# Binding a Pentapeptide Repeat Protein

How can one small protein satisfy a surface that is both oily and charged? The site on this gammaproteobacterial pentapeptide repeat-containing protein combines a hydrophobic strand, a helix bearing aromatic rings, and loops rich in arginine and aspartate. A binder must cover the nonpolar patches without stranding the polar groups beside them.

The target: MNSADLSKILEEHKVWITSMHESGSRADLCGANLRGANLRDADLRGADLRGANLRDADLRGADLRDADLRGADLRGADLPDLTFVILGEKYFISITNGEYVRAGCQNHTVEEWRKYSKHEIAEMDGRKALKFYPRLLSIIDFYLGAGEWPDWVKNDGEE

The starting design, an 88-residue minibinder: MGKIIKAIRLEFKDSNGEDRVITVYVDEDSNIWVEFEGELYSLEDALPVLEEKGLSIVLVEPRGEIKVLVFSEDDELIPAKVEDVDVN

Co-folded model of the target and the binder:
């Protein structure tokens, strides 16, 4: 992808963000070749980056909150602070800008993740979600720092 | 496997009290390799091997420091002693 095309996509995306999604266009960078791209300080909030080639890309200072990075290749990329793509889990997990955590198709803020009821987690993917949720909280704690866990998670193994 | 550029060694006790070692390597193409019980695996191939031993690992895409979590089969975080390995 050349830099002129990327710039136009990002300009439309900025309109999409600032209009609260009413005009402009969400950045559709799905499968895009962005190898070595200069995305420093880019506003990529809510962008579709699924399967993008971001090898060696410069994303320092970029805003990736609520962006979809599933399947993206980030080897060698420079990422913004408190931004992590987690490897080794059954669900795709990303943490963006210290604020959003994606687990598969579920993308929520850290604050929201720490406050869900058992019912709300069960509605996401049933028993699989219920079993995985404490592990997700452990991952969040490790990479972003310790925080509150819902009481029902701490007490669930005591029955 | 390309030339290894970074490695860390994790020492821990599993849920049975056994001493375990996992070593994680990153090669020059940013691929991740895992050494366990004397055998070397790609990350993808290591996961089921570890699972059969009641272990799993979680890590971030390497772009500087490697940070690895080890979990038991009960999804409890296992504290590990982490040592950087000299790859020269």
């Amino acid at each position: 992808m050349n830099s002129a095309d990327l710039s136009k996509i990002l300009e439309e995306h900025k309109v999409w963000i600032t209009s609260m999604h009413e005009s402009g266009s969400r950045a559709d960078l799905c499968g895009a070749n962005l190898r070595g791209a200069n995305l420093r300080d880019a506003d990529l909030r809510g962008a579709d980056l699924r399967g993008a080639n971001l090898r060696d890309a410069d994303l320092r200072g970029a805003d990736l909150r609520d962006a979809d990075l599933r399947g993206a290749d980030l080897r060698g990329a420079d990422l913004p602070d408190l931004t992590f793509v987690i490897l080794g889990e059954k669900y795709f997990i990303s943490i963006t800008n210290g604020e959003y955590v994606r687990a598969g198709c579920q993308n929520h803020t850290v604050e929201e993740w720490r406050k869900y009821s058992k019912h709300e987690i069960a509605e996401m993917d049933g028993r699989k979600a219920l079993k995985f949720y404490p592990r997700l909280l452990s991952i969040i704690d490790f990479y972003l720092g310790a925080g509150e866990w819902p009481d029902w998670v701490k007490n669930d193994g005591e029955e | 496997m390309g030339k290894i550029i970074k490695a860390i060694r994790l020492e821990f006790k599993d849920s049975n009290g056994e001493d375990r070692v996992i070593t994680v390597y990153v090669d020059e193409d940013s691929n991740i390799w895992v050494e366990f019980e004397g055998e070397l695996y790609s990350l993808e191939d290591a996961l089921p091997v570890l699972e059969e031993k009641g272990l799993s690992i979680v890590l971030v895409e390497p772009r500087g420091e490697i940070k690895v979590l080890v979990f038991s089969e009960d999804d409890e975080l296992i504290p590990a002693k982490v040592e950087d390995v000299d790859v020269n």

Nothing here is measured: the structures are computed, and the effect of each change is inferred from those predictions. Every swap is in the binder, and each variant is built on, and compared with, the incumbent, the best design so far.

## The pairing strand and its neighbours

The binder's Val58, on the strand that pairs with the target, rests against target Ile86, Glu89 and Ile139. Might the Val58Thr variant be expected to bind more poorly? No; it should bind better, and it becomes the incumbent. Threonine keeps those contacts and adds hydrogen bonds to target Glu89 and Arg135. Shaped like valine but carrying a hydroxyl, it probably suits this half-polar spot.

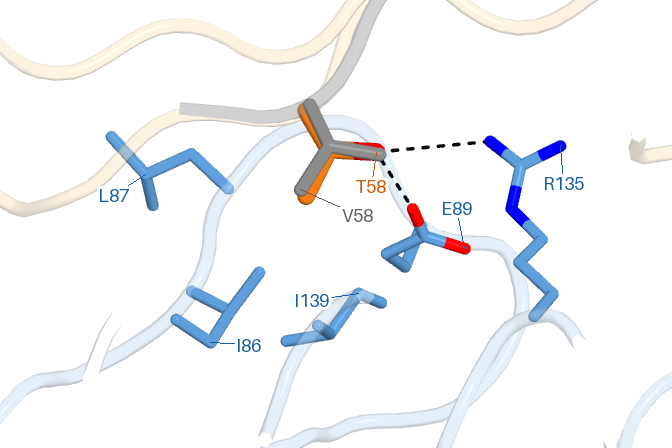
Val58Thr, with the old side chain gray, the new one orange, and target Ile86, Leu87, Glu89, Arg135 and Ile139 blue. These views use one predicted model apiece and draw its polar contacts as dashes; a bond that most other predictions lack is treated as absent in the text.

The binder's loop residue Asp29 makes a backbone hydrogen bond with target Arg55, while its strand residue Val68 grazes target Phe142 and Tyr143. Does Asp29Met with Val68Trp improve recognition? No, predicted recognition worsens greatly. The model cannot place this binder reliably. Tryptophan's bulk or the lost charge could be responsible, but we cannot separate them.

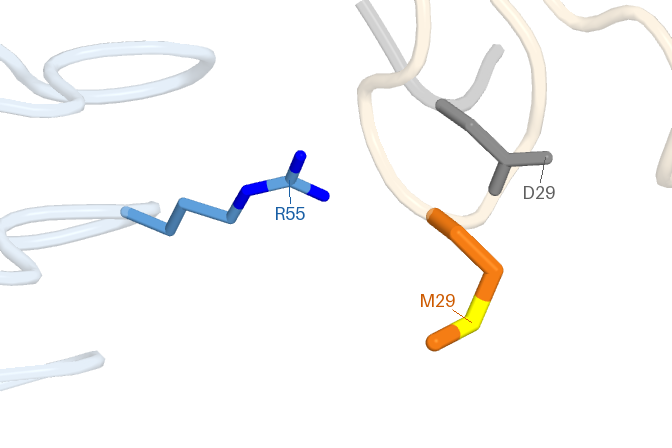
Asp29Met, shown with target Arg55.

The binder's Ser30 lies against target Arg75, and its Leu59 both touches target Leu87 and pairs with it backbone to backbone. With Ser30Asp and Leu59Tyr, is binding tightened or loosened? Loosened, by the look of the prediction. Asp30 sits near the like charge of target Asp56, Tyr59 only brushes target Val85, and the backbone bonds to target Leu87 and Val85 disappear. Repulsion and disturbed strand pairing may both contribute.

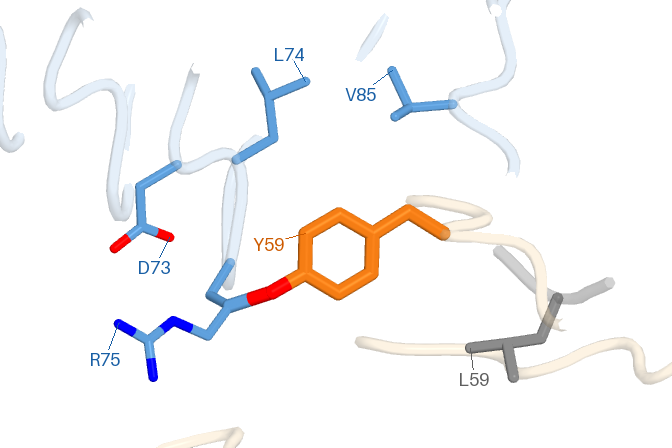
Leu59Tyr, with the old binder laid onto the new pose, and target Asp73, Leu74, Arg75 and Val85.

On another binder strand, Phe71 covers target Arg135, Ser138 and Ile139. What happens to recognition if we combine Phe71Ala with Leu59Thr, at the partner of target Leu87? It is predicted to suffer badly, with no dependable binding arrangement. Alanine removes a broad ring from the target helix, a plausible cost, though the threonine may matter too.

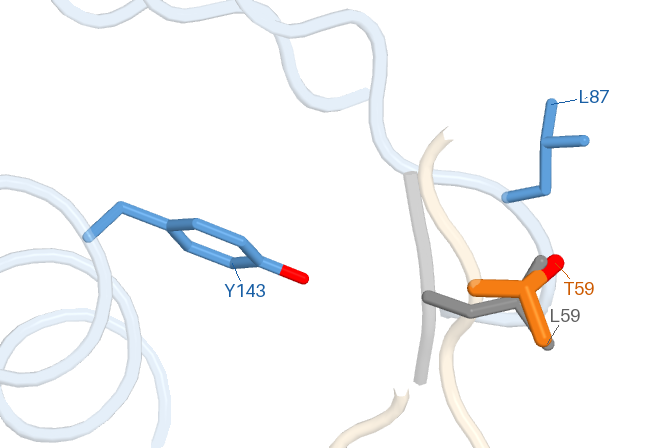
Leu59Thr, shown with target Leu87 and Tyr143.

The binder's Ile57, on the pairing strand, only skims target Leu87 and Gly88. Does Ile57Lys, together with Phe71Leu at the helix contact, gain or lose affinity? It loses a great deal of predicted affinity, and again no pose is trustworthy. Leucine may be a poor substitute for a flat ring, or lysine may unsettle the binder's own packing.

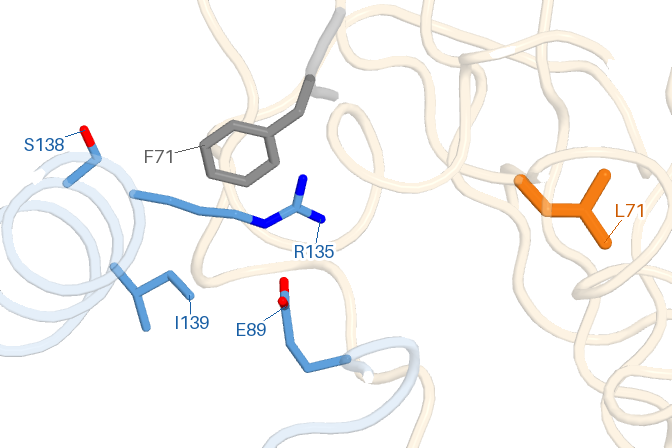
Phe71Leu, with the variant laid onto the earlier design's pose, and target Glu89, Arg135, Ser138 and Ile139.

## The arginines and the aromatic patch

The binder's strand residue Asn31 hydrogen-bonds to target Arg75. Might Asn31Asp be expected to bind more poorly? No; binding should be similar, and the incumbent stays. The hydrogen bond becomes a salt bridge, whose attraction may be offset by the cost of pulling water away from the charges.

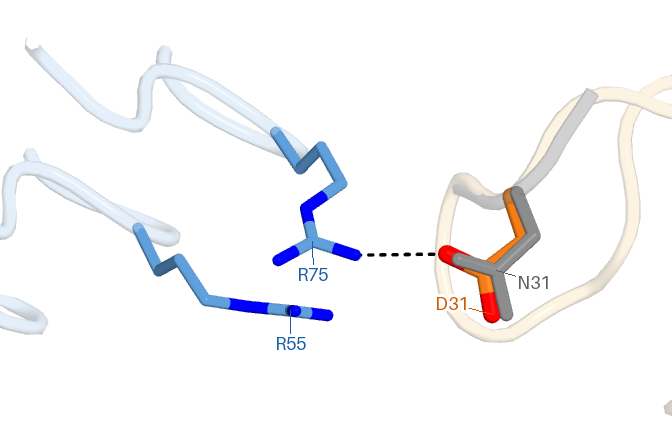
Asn31Asp, shown with target Arg55 and Arg75.

The binder's Val60, on the pairing strand, leans on target Phe84 and Tyr143. Does Val60Ser, combined with Asn31Asp beside target Arg75, improve recognition? Yes, predicted recognition improves, and both swaps are kept. Ser60 still touches both rings and now hydrogen-bonds to Tyr143 through its backbone, while the binder's Leu69 also reaches that tyrosine. Since Asn31Asp alone changes little, serine probably makes the difference, perhaps by letting the strand settle closer.

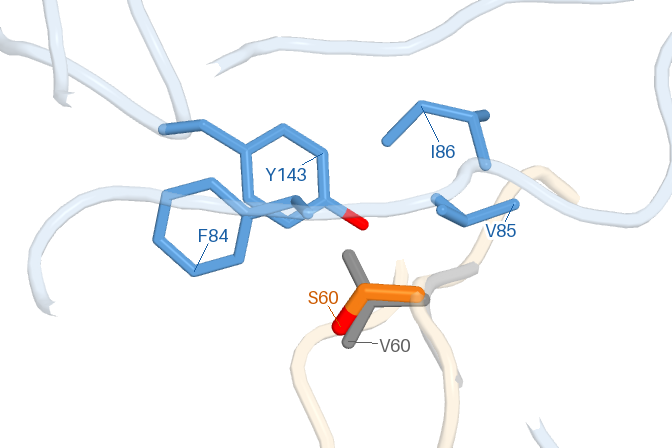
Val60Ser, shown with target Phe84, Val85, Ile86 and Tyr143.

That Leu69 spans target Ile139, Phe142 and Tyr143, and the binder's loop residue Asp75 forms a salt bridge with target Arg135. With Leu69Val and Asp75Ile, is binding tightened or loosened? Greatly loosened, the prediction says. The binder shifts, Val69 keeps only Phe142, and Ile75 finds no lasting partner. Valine seems too short and isoleucine cannot hydrogen-bond through its side chain, though their shares of the loss are unknown.

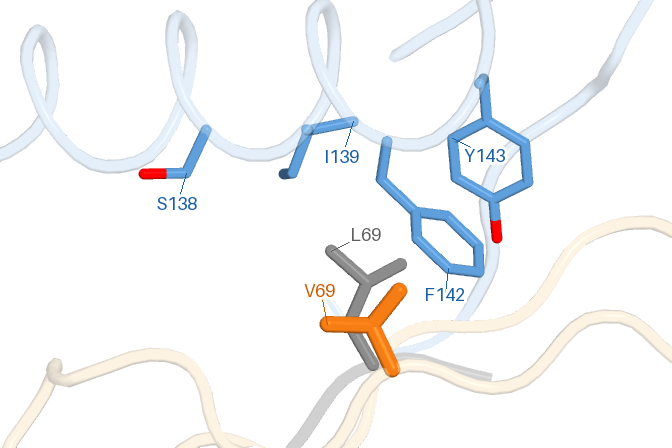
Leu69Val, shown with target Ser138, Ile139, Phe142 and Tyr143.

How does recognition respond to Ser60Gly, at the contact with target Phe84 and Tyr143, plus Asp75Glu, at the bridge to target Arg135? It is expected to suffer severely. Glu75 keeps the salt bridge, but the binder moves, and Gly60 loses Tyr143 and merely grazes target Leu79, Thr83 and Phe84. Glycine may leave the strand too flexible, or the longer acid may displace the binder.

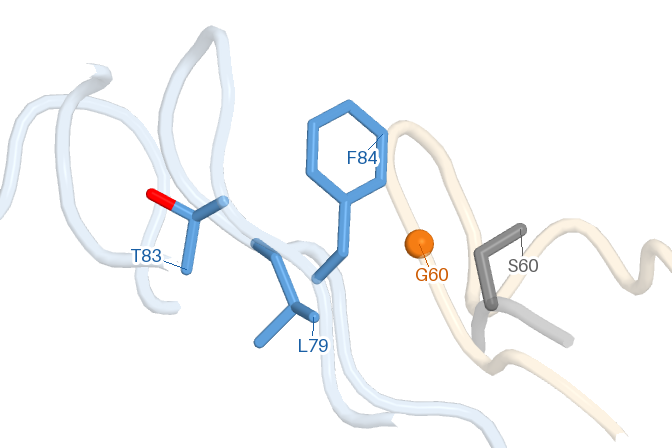
Ser60Gly, with the old binder laid onto the new pose, and target Leu79, Thr83 and Phe84.

## The loops and the helix face

The binder's Pro62, on the pairing strand, has no consistent contact with the target. Does Pro62Lys, with Asp75Asn at the salt bridge to target Arg135, gain or lose affinity? It gains predicted affinity, and both swaps join the incumbent. Lys62 lies along target Leu79 and Phe84 and hydrogen-bonds to the backbone of target Pro80 and Thr83. Asn75 hydrogen-bonds to Arg135 and to the backbone of target Lys131. Either set of contacts may help offset the loss of the backbone bond between binder Glu61 and target Val85.

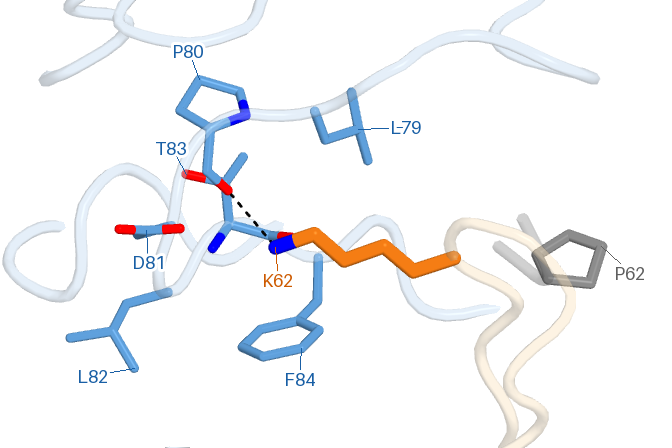
Pro62Lys, shown with target residues Leu79 through Phe84.

The binder's strand residue Lys67 rests on target Phe142 and Tyr143. Might Lys67Phe be expected to bind more poorly? No; binding should be much the same, so lysine stays. Phenylalanine touches the same rings, while binder Thr58 loses its bond to target Arg135. Lysine's hydrocarbon stem may already provide enough cover.

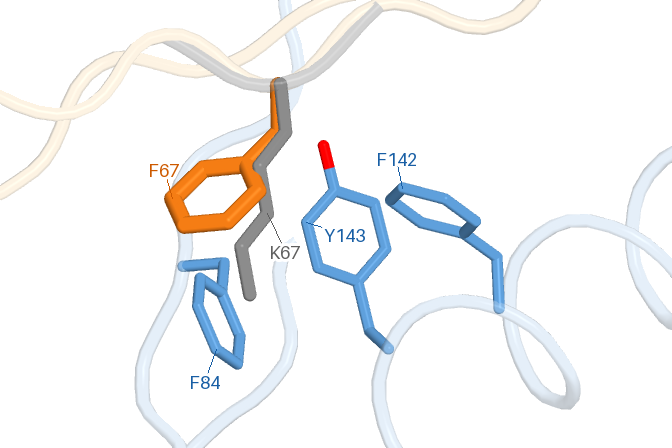
Lys67Phe, shown with target Phe84, Phe142 and Tyr143.

The binder's loop residue Arg63 forms a salt bridge with target Asp78, and its Asn75 holds target Lys131 and Arg135. Does Arg63Ser with Asn75Gln improve recognition? No, modelled recognition worsens. Ser63 scarcely reaches Asp78. Gln75 still touches both its partners but loses the bond to the Lys131 backbone, perhaps because it is one carbon too long.

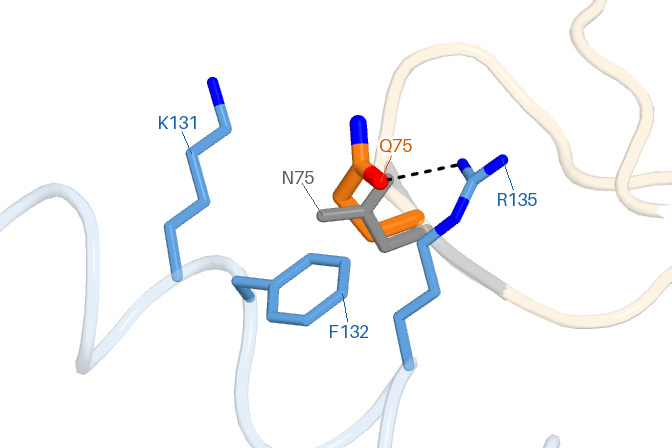
Asn75Gln, shown with target Lys131, Phe132 and Arg135.

With Arg63Asn alone, at that bridge to target Asp78, is binding tightened or loosened? Seemingly neither, as modelled, and the incumbent stands. Asn63 just brushes target Ala77 and Asp78. The bridge thus looks dispensable, which casts suspicion on glutamine in the previous variant.

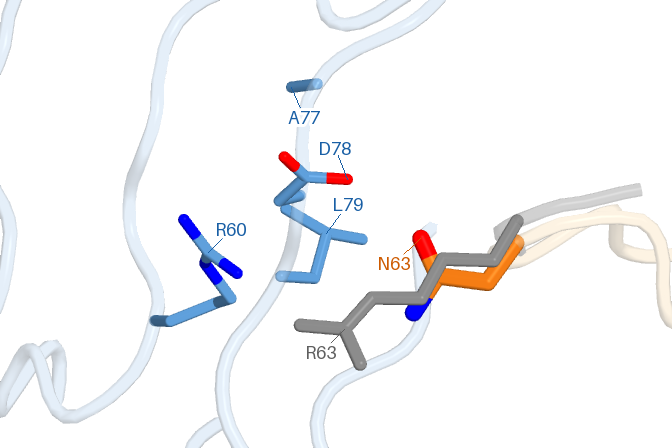
Arg63Asn, shown with target Arg60, Ala77, Asp78 and Leu79.

## Along the strand edge

The binder's Asp29 has its backbone bond to target Arg55, and its Ile57 lightly touches target Leu87, Gly88 and Arg135. What do Asp29Glu and Ile57Lys together do to recognition? Predicted recognition suffers greatly, and no reliable pose emerges. Both positions have appeared in badly weakened pairs before, so neither swap can be singled out.

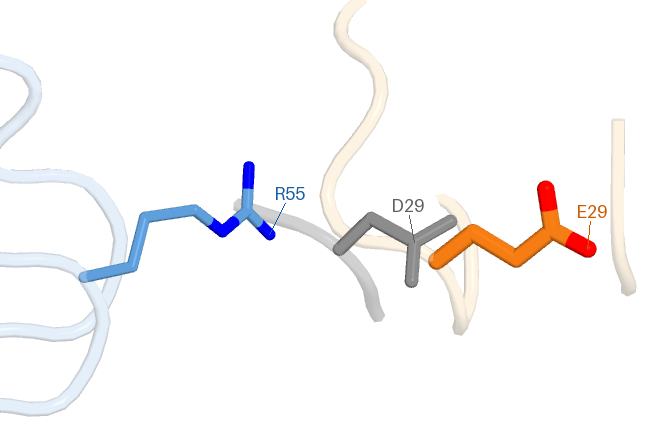
Asp29Glu, with the variant laid onto the earlier design's pose, and target Arg55.

The binder's helix residue Leu47 sits on target Gly88, and its Leu59 lies against target Leu87. Does Leu47Glu with Leu59Ala gain or lose affinity? It gains affinity in the prediction, and both swaps are carried forward. Glu47 only grazes target Lys90, while Ala59 keeps the backbone pairing. Binder Leu43 now reaches Gly88, and binder Thr58 trades its bonds to target Glu89 and Arg135 for one to the Leu87 backbone. Shedding bulk may let the strands fit more closely, but neither swap is tested alone.

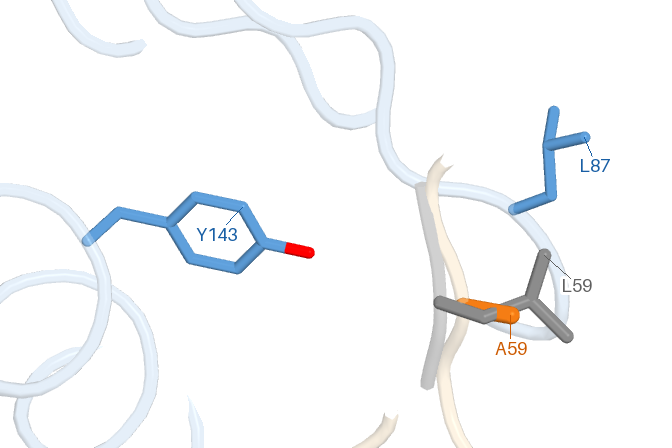
Leu59Ala, shown with target Leu87 and Tyr143.

Might Ile57Val, at the binder's glancing contact with target Leu87, Gly88 and Arg135, be expected to bind more poorly? No; binding should be similar, and isoleucine remains. Valine still skims Leu87 and Gly88. Set beside the lysine variants, this hints that a branched hydrophobic residue here mainly supports the binder itself.

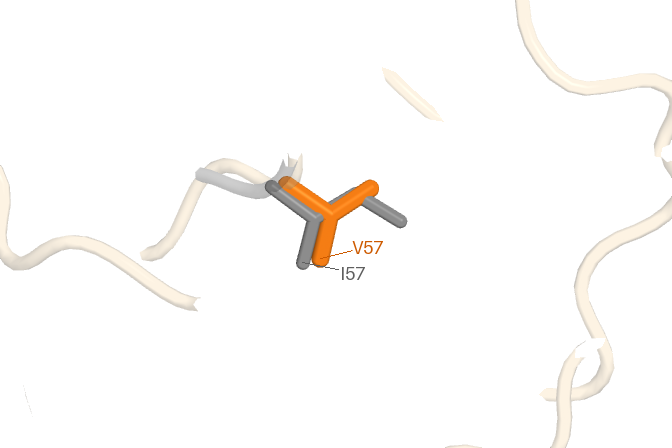
Ile57Val, with no target residue close enough to be drawn.

The binder's Ser30 now touches target Arg75 and hydrogen-bonds to the backbone of target Gly76. Does Ser30Asp, with Asn75Gln at the contact with target Lys131 and Arg135, improve recognition? No, it is predicted to worsen. Asp30 keeps its contacts but again approaches target Asp56, and Gln75 again misses the Lys131 backbone. Binder Thr58 also loses its hold on target Leu87 and Ile139. Either swap could be costly.

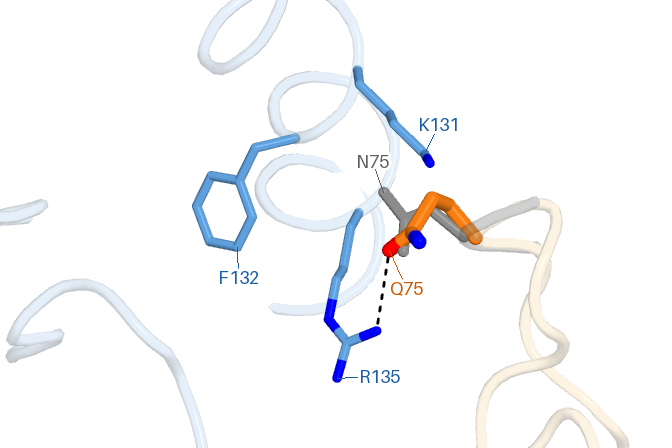
Asn75Gln, shown with target Lys131, Phe132 and Arg135.

The binder's Ala59 pairs with target Leu87, and its loop residue Glu73 is in faint contact with target Lys131. With Ala59Ser and Glu73Tyr, is binding tightened or loosened? Much loosened, to judge by the model. The binder shifts, neither new residue holds a contact, and the backbone pairing is gone. Serine may favor a different local geometry, but the contacts do not reveal which swap moves the binder.

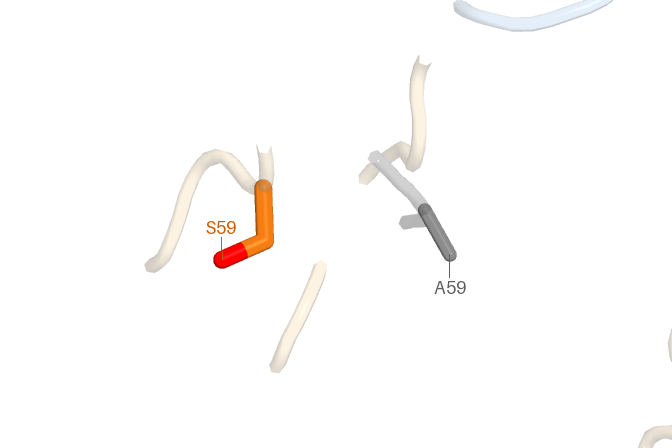
Ala59Ser, with the old binder laid onto the new pose and no target residue close enough to be drawn.

## What the target asks of a binder

The best design carries Asn31Asp, Leu47Glu, Val58Thr, Leu59Ala, Val60Ser, Pro62Lys and Asp75Asn. It is predicted to bind far better than the starting design, with a confidently modelled interface.

Its sequence: MGKIIKAIRLEFKDSNGEDRVITVYVDEDSDIWVEFEGELYSLEDAEPVLEEKGLSITASEKRGEIKVLVFSEDNELIPAKVEDVDVN

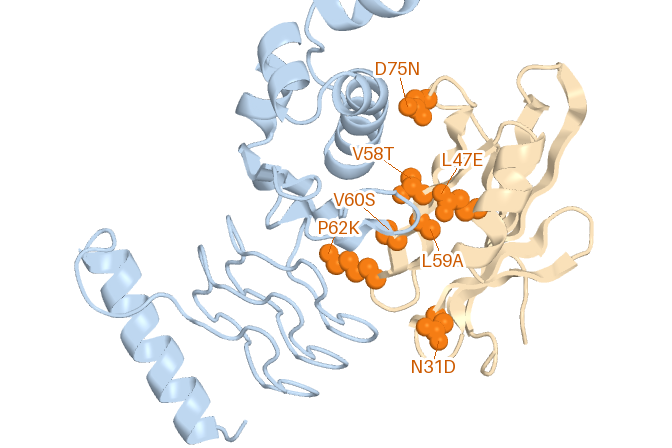
The final complex, with the target pale blue, the binder pale orange, and side chains that differ from the start as orange spheres.

The predictions favor a binder strand that pairs with target Leu87 and carries compact side chains: threonine at 58 against target Ile86, Glu89 and Ile139, alanine at 59, and serine at 60 bonding to target Tyr143. Further along, lysine at 62 offers a nonpolar stem to target Leu79 and Phe84 and a polar tip to the loop backbone.

On the target helix, they favor keeping the binder's Leu69 and Phe71 over Ile139 and its neighbours, with asparagine at 75 reaching target Lys131 and Arg135. Binder position 67 accepts lysine or phenylalanine, and the salt bridges from 31 and 63 seem to add little alone.

With the caution that these swaps come only in pairs, the predictions discourage aspartate at binder position 30, near target Asp56, as well as lysine at 57, tyrosine, threonine or serine at 59, and glycine at 60. They likewise weigh against replacing Asp29, enlarging Val68, shrinking Leu69 or Phe71, and placing a longer or purely hydrophobic side chain at 75.